Seating a nanobody on an Fe-S metabolism associated domain-containing protein

The starting design is a nanobody that sits across several helices and neighbouring loops of its target, an Fe-S metabolism associated domain-containing protein.

Target sequence: MNKWPNKIQEIIDEFSDALDQMERYEMLFEYAEEIDELDKSEWTNKTRVVGCQSEAHVLIEFGENGFHLRGSSDSQIIQGLMAITAIALEGLTPEEVTGFSPNFVSEMKVLETLTPNRANGFLNMFMRIQDDAREMLG

Starting nanobody: EVQLVESGGGLVQPGGSLTLSCAASGSISSIIAMAWYRQAPGKKRELVAGILNNGDTSYMDSVKGRFTISRDNAKNSVYLQMNSLRAEDTAVYYCAAFSDSRPKSGYWGQGTLVTVSS

Structure prediction before any mutation:
């Protein structure tokens, strides 16, 4: 069983304590507005997440302050999950990112409500972020 | 864009029944959930009942067993059957739809007034 950093544990608790799935969707959509958005003019074939049915783009950076994610999607669900992923990974090293479990989405009680396409899209996005981080390890 | 048109509100005595209707039109293919909210004077808007695309329903505790949400996919409509009405159910009832498409996620109807009074 994974112990989560406080910042993602607080989000897991918020979602898991929600009254119902309607409230969880509302929280996801609010998180979708908080991401450091990658404007459509910045989208390229290199930012595009392959294997996501919705249009989704990610750009990761490792600077003085560790991991940072910019991204966007035309799906509220994917963008909300992307935003939460950005919070979860913020400031981490490439080693920490490559070892991070995406299981927080299951603990939020969101994963089981997604269609297979949305669940696969999220997992492909997460694996893409880890692949990008792995490349930094050389 | 999604448009929501509510109907069915009115004045009813305690113990009575009403059916609220909400017809959705426009770009409805991205709607993932629909719901009824209500707002009484001086109170915050509260979720009364919701229905997901898969048919799963949810209800606030005070209306369980008295209210039923349902959907007619052919008419792109949701209904709220309200039975055993009480004075505290008096409020403006709003239909809401939640869209997975960005940028706008939430759509609201104009509201329909339900008054439960002797």
């Amino acid at each position: 069983m994974n112990k989560w950093p406080n910042k993602i544990q607080e989000i897991i608790d918020e979602f898991s304590d929600a009254l119902d799935q309607m409230e969880r969707y509302e929280m996801l959509f609010e998180y979708a507005e908080e991401i450091d958005e990658l404007d459509k003019s910045e989208w390229t074939n290199k930012t595009r997440v392959v294997g996501c049915q919705s249009e989704a783009h990610v750009l990761i950076e490792f600077g003085e302050n560790g991991f940072h994610l910019r991204g966007s999607s035309d799906s509220q669900i994917i963008q909300g999950l992307m935003a939460i992923t950005a919070i979860a990974l913020e400031g981490l090293t490439p080693e920490e990112v490559t070892g991070f479990s995406p299981n927080f989405v299951s603990e939020m009680k969101v994963l089981e409500t997604l269609t297979p396409n949305r669940a696969n899209g999220f997992l492909n996005m997460f694996m893409r972020i880890q692949d990008d981080a792995r490349e930094m390890l050389g | 864009e999604v448009q929501l048109v509510e109907s069915g509100g009115g004045l009813v005595q305690p113990g009575g029944s009403l059916t609220l209707s909400c017809a959705a039109s426009g770009s409805i293919s991205s709607i993932i959930a629909m719901a009824w909210y209500r707002q009484a004077p001086g109170k915050k808007r509260e979720l009364v009942a919701g229905i997901l695309n898969n048919g799963d329903t949810s209800y606030m505790d005070s209306v369980k067993g008295r209210f039923t949400i349902s959907r007619d996919n052919a008419k792109n409509s949701v209904y709220l059957q309200m039975n055993s009405l009480r004075a505290e159910d008096t409020a403006v009832y709003y239909c809401a739809a939640f869209s997975d498409s960005r940028p706008k996620s939430g759509y609201w109807g104009q509201g329909t007034l339900v008054t439960v009074s002797s």

Residues are numbered sequentially along each chain, not by an antibody scheme. The nanobody's binding loops, CDR1, CDR2 and CDR3, share a hydrophobic patch formed by target Met22, Tyr25 and Phe29. CDR3 also follows the target from Asp74 to Gln79, making hydrogen bonds along the way. All structures and outcomes here come from computation, not from experiment.

What happens with Ser105→His, at a CDR3 serine that rests against target Phe29 and Gln76? Prediction: the mutation is tolerated, and the starting design remains the running best. Histidine meets the same residues, so its ring seems to add little.

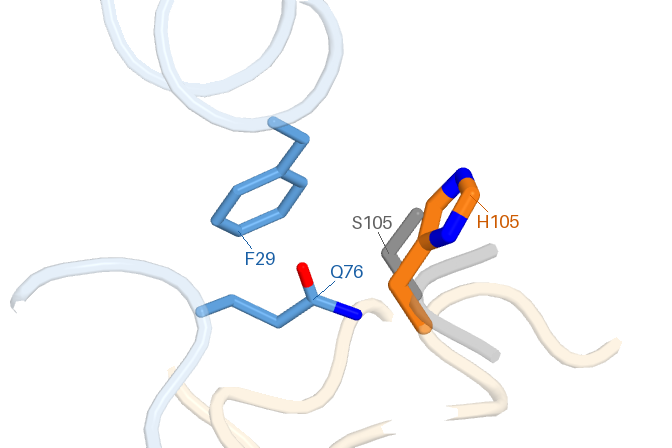
Ser105→His beside target Phe29 and Gln76, with the old side chain gray, the new one orange and target residues blue. Only one of the repeated predictions is pictured each time, with dashes for its possible hydrogen bonds; some don't hold up in repeat predictions, and the text doesn't count them.

Met34 in CDR1 only grazes target Met22. How does Met34→Glu fare? Prediction: it ranks about level and is not kept. Glutamate finds no lasting partner on the target, and there was probably little contact to lose.

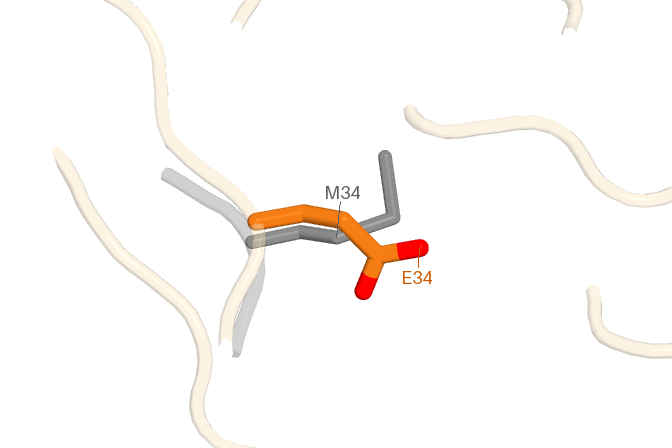
Close-up of Met34→Glu in the nanobody.

Leu52 in CDR2 lies against target Gln21, Met22 and Tyr25. What does Leu52→Gly do? Prediction: the mutant ranks worse, and its placement on the target is uncertain. Removing the side chain probably gives up hydrophobic packing and loosens the backbone.

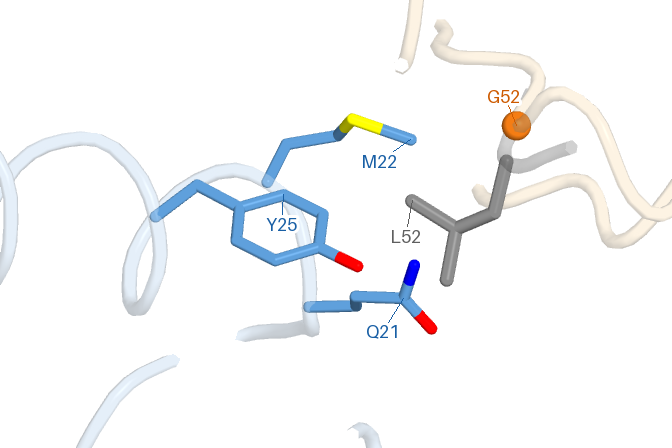
Leu52→Gly with target Gln21, Met22 and Tyr25.

What about Ser99→Asp, where the CDR3 serine just brushes target Phe29 and Gln76? Prediction: the mutation is advantageous, and this mutant becomes the running best. Aspartate stays just as peripheral. Elsewhere, nanobody Phe98 gains contact with target Tyr25, while nanobody Pro103 loses its backbone hydrogen bond to target Gln76 and nanobody Ser105 loses its packing. The loop may settle differently, but these contacts do not clearly explain the gain.

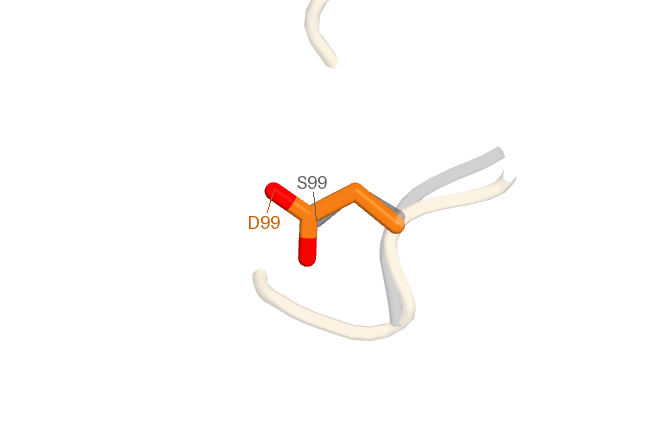
Close-up of Ser99→Asp in the nanobody.

Ala35 in CDR1 makes only glancing contact with target Met22. How does Ala35→Leu compare? Prediction: it ranks far worse, with no reliable bound arrangement. There may be no room for a branched side chain here.

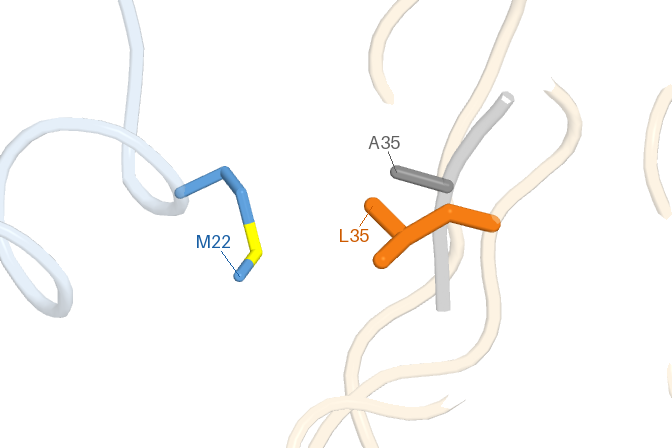
Ala35→Leu with target Met22.

Ser101 in CDR3 lightly touches target Asp74 and Gln76. What follows from Ser101→Tyr? Prediction: the mutation is severely damaging, and the nanobody cannot be placed with confidence. A bulky ring may distort the loop where it meets the target's backbone.

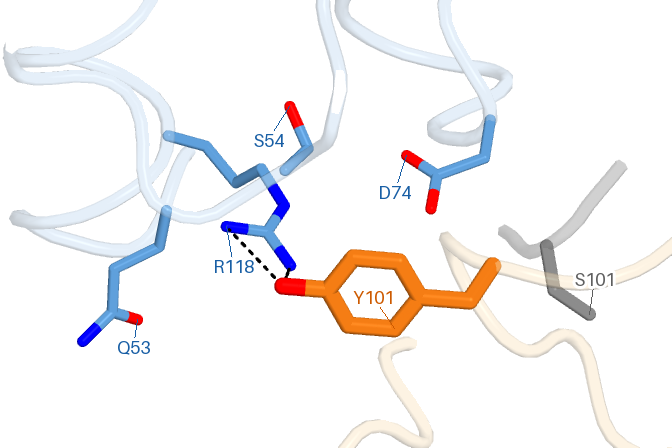
Ser101→Tyr with target Gln53, Ser54, Asp74 and Arg118.

And Ser101→Gly, at that same lightly engaged serine? Prediction: this mutant also ranks far worse, again with an uncertain placement. Since both a larger and a smaller residue do poorly, serine may help hold the loop's shape.

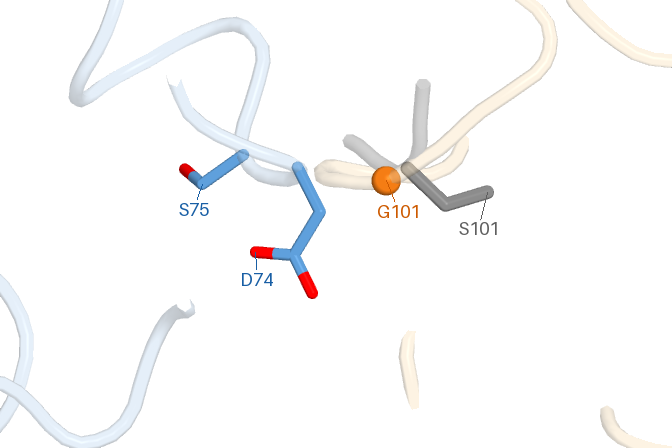
Ser101→Gly with target Asp74 and Ser75.

In the running best, nanobody Leu52 leans on target Gln21 and Tyr25. What does Leu52→Pro bring? Prediction: the mutant ranks better, and Pro52 joins Asp99 in the running best. Proline packs against target Met22 instead. Unlike glycine, it offers a nonpolar surface and restrains the backbone, which may explain their opposite outcomes.

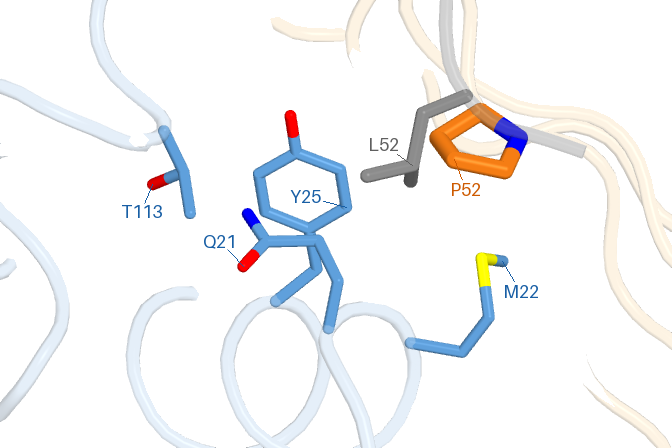
Leu52→Pro with target Gln21, Met22, Tyr25 and Thr113.

Gly106 in CDR3 has no consistent contact with the target. How does Gly106→Ile rank? Prediction: better, so Ile106 is carried forward too. Isoleucine reaches target Phe29, and nanobody Pro103 takes over from its neighbour Lys104 in making a backbone hydrogen bond to target Gln76. Covering more of the aromatic ring with a hydrophobic side chain is a plausible source of the gain.

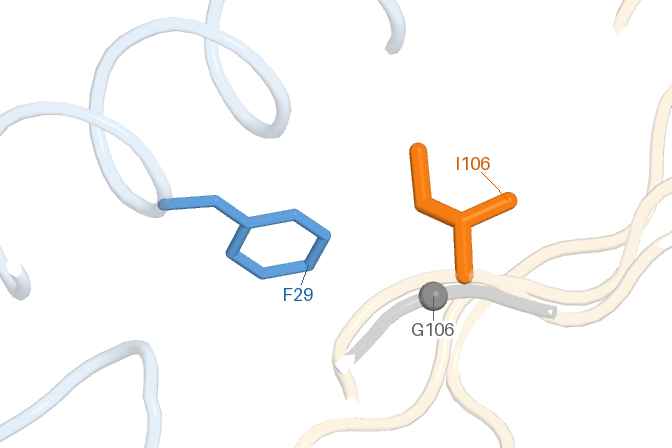
Gly106→Ile with target Phe29.

Asn53 in CDR2 has no regular partner on the target. What is the effect of Asn53→Ser? Prediction: it is strongly damaging. Serine has no partner either, so the contacts do not explain the drop. Asparagine might support the loop from within.

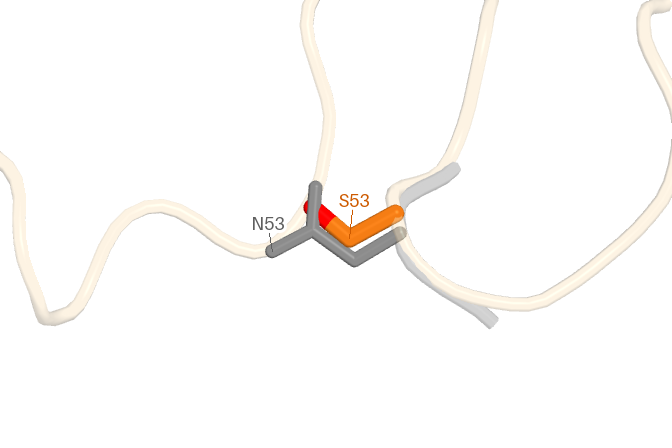
Close-up of Asn53→Ser in the nanobody.

Arg102 in CDR3 forms salt bridges with target Glu33 and Glu37 and lies along target Asp74, Ser75, Gln76 and Gln79. What happens with Arg102→Asn? Prediction: the mutant ranks far worse. Asparagine keeps a backbone hydrogen bond with target Asp74 and bonds to target Gln79 and the Ser73 backbone, but both salt bridges disappear, as does the packing of nanobody Ser105. A short, neutral side chain apparently cannot replace a long, positive one beside these glutamates.

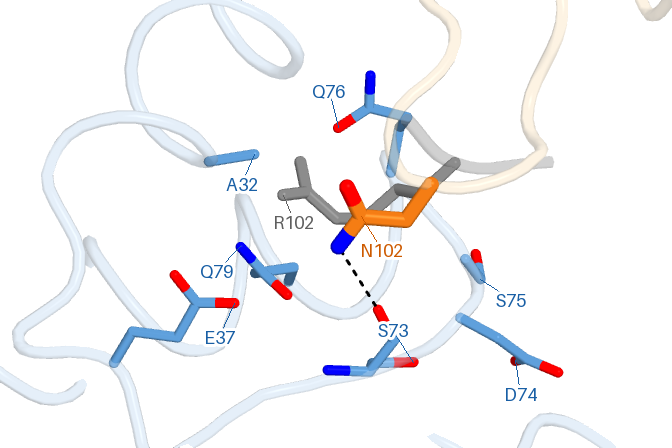
Arg102→Asn with target residues including Glu37, Ser73, Asp74, Gln76 and Gln79.

Asn54 in CDR2 skims target Tyr25 and the stretch from Glu112 to Thr115. Where does Asn54→Thr land? Prediction: it is tolerated, leaving the running best unchanged. Threonine hydrogen-bonds to the backbone of target Thr113, but a bond at the rim may do little more than replace one to water.

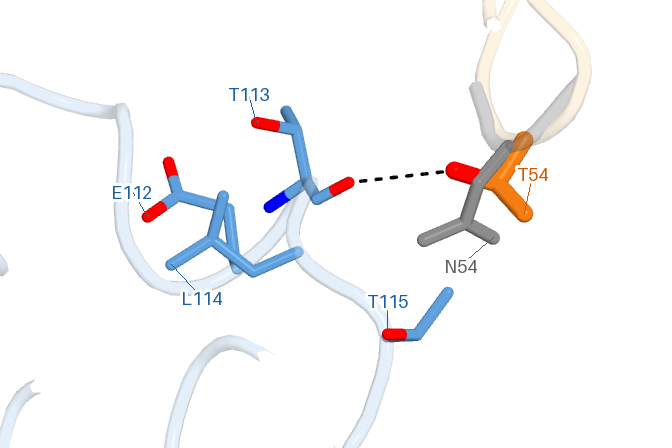
Asn54→Thr with target Glu112, Thr113, Leu114 and Thr115.

Ser58 in CDR2 touches target Asp20 and hydrogen-bonds to it. What does Ser58→His do? Prediction: the mutation is damaging. Histidine makes the same kinds of contact, so the cause is unclear. The small hydroxyl may simply fit more comfortably beside the carboxylate.

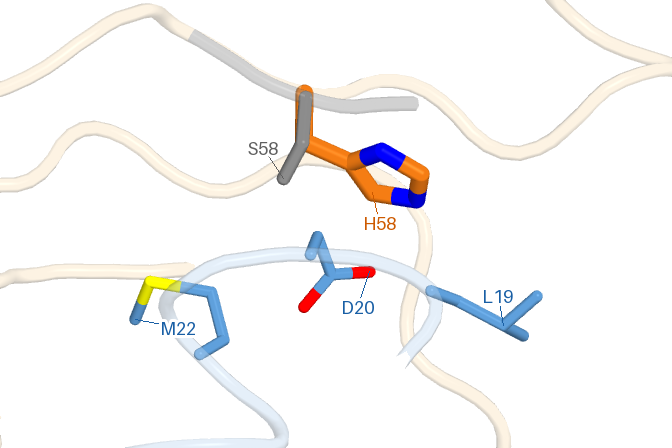
Ser58→His with target Leu19, Asp20 and Met22.

In the running best, nanobody Ser105 is back against target Phe29 and Gln76. How does Ser105→Gln fare? Prediction: it ranks about the same, and serine stays. Glutamine keeps that packing and adds hydrogen bonds to target Glu33, Gln76 and the Phe29 backbone. The cost of ordering a flexible side chain and stripping its water may cancel the benefit.

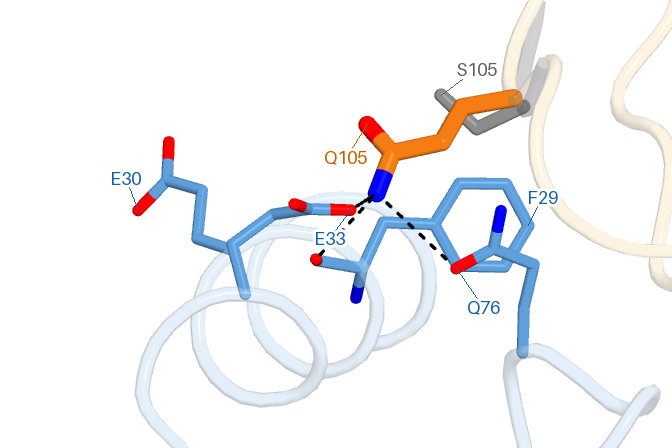
Ser105→Gln with target Phe29, Glu30, Glu33 and Gln76.

Asp100 in CDR3 hydrogen-bonds to target Ser75 and the backbone of Gln76 and Ile77, and forms a salt bridge with target Arg118. What comes of Asp100→Arg? Prediction: the mutant ranks far worse, and no dependable complex emerges. Reversing the charge likely repels target Arg118, while the longer side chain would disrupt hydrogen bonds suited to a compact carboxylate.

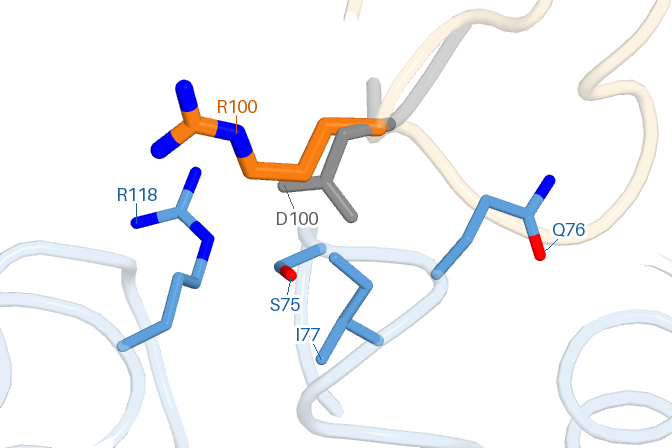
Asp100→Arg laid onto the earlier design's pose, with target Ser75, Gln76, Ile77 and Arg118.

Phe98 in CDR3 nestles among target Met22, Tyr25, Glu26 and Phe29. What about Phe98→Leu? Prediction: this mutation is damaging. Leucine no longer reaches target Glu26, and nanobody Ser105 and Ile106 lose touch with target Gln76 and Phe29, respectively. The smaller side chain probably fills the site less well.

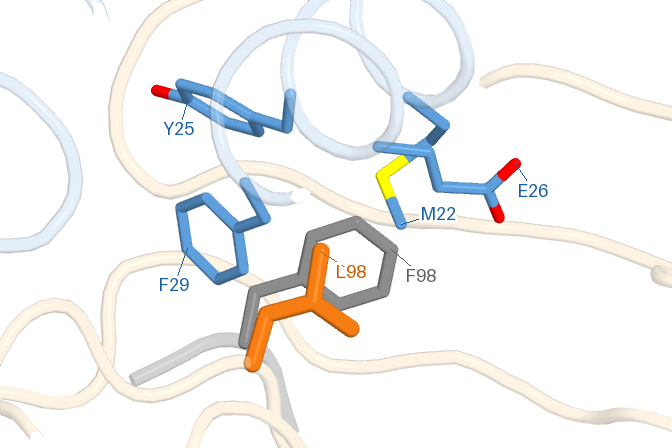
Phe98→Leu with target Met22, Tyr25, Glu26 and Phe29.

How does Phe98→Met compare, replacing the same ring with a flexible chain? Prediction: it too ranks worse than the running best. Methionine keeps all of the ring's partners, yet nanobody Ser105 and Ile106 lose the same contacts as with leucine. Together, these mutants suggest that the flat, rigid ring both covers the target and supports the rest of CDR3.

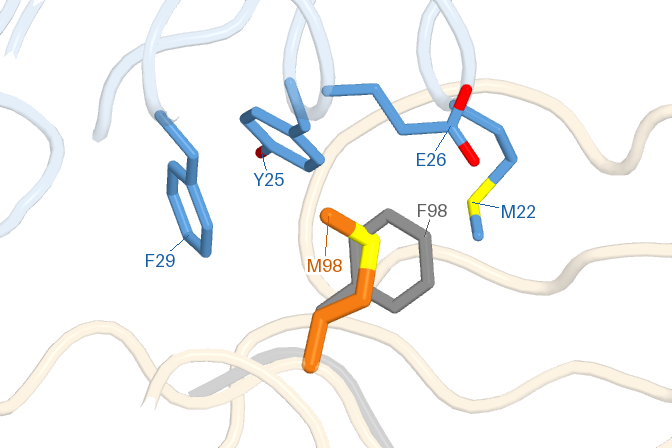
Phe98→Met with target Met22, Tyr25, Glu26 and Phe29.

The best design overall carries Leu52→Pro, Ser99→Asp and Gly106→Ile. It ranks far better than the start in predicted binding, and its interface is modelled with confidence.

Final nanobody: EVQLVESGGGLVQPGGSLTLSCAASGSISSIIAMAWYRQAPGKKRELVAGIPNNGDTSYMDSVKGRFTISRDNAKNSVYLQMNSLRAEDTAVYYCAAFDDSRPKSIYWGQGTLVTVSS

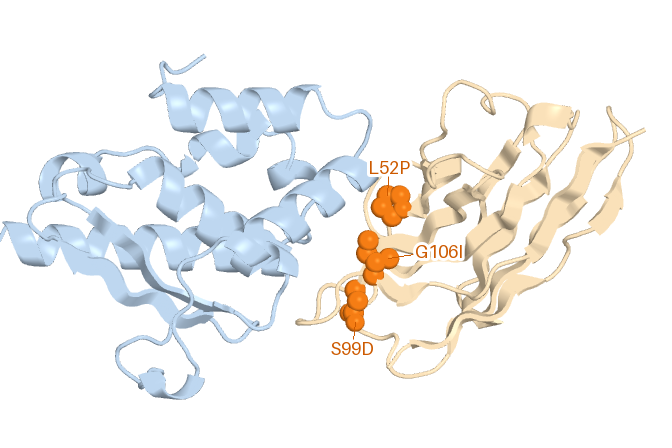
The final complex, with the target pale blue, the nanobody pale orange and the side chains that differ from the start as orange spheres.

The predictions favor a binder that covers target Met22, Tyr25 and Phe29 with well-fitted nonpolar side chains: an aromatic ring at nanobody position 98, proline at 52 and isoleucine at 106. Nanobody Ile32, Ala33 and Leu47 share that patch, and nanobody Tyr37 hydrogen-bonds to target Glu26, though no mutant tests these. Beside the patch, the predictions favor complementary charges, with nanobody Asp100 facing target Arg118 and nanobody Arg102 reaching target Glu33 and Glu37. They also prefer a small hydroxyl at position 58, next to target Asp20.

Nanobody residues with little direct contact count as well, and the favored choices are Ala35, Asn53, Asp99 and Ser101. The changes predicted to be worth avoiding are bulk at 35, 58 or 101, glycine at 52 or 101, serine at 53, loss of the ring at 98, and reversing the charge at 100 or removing it at 102. Extra hydrogen bonds from positions 54 and 105 are tolerated but bring no predicted advantage.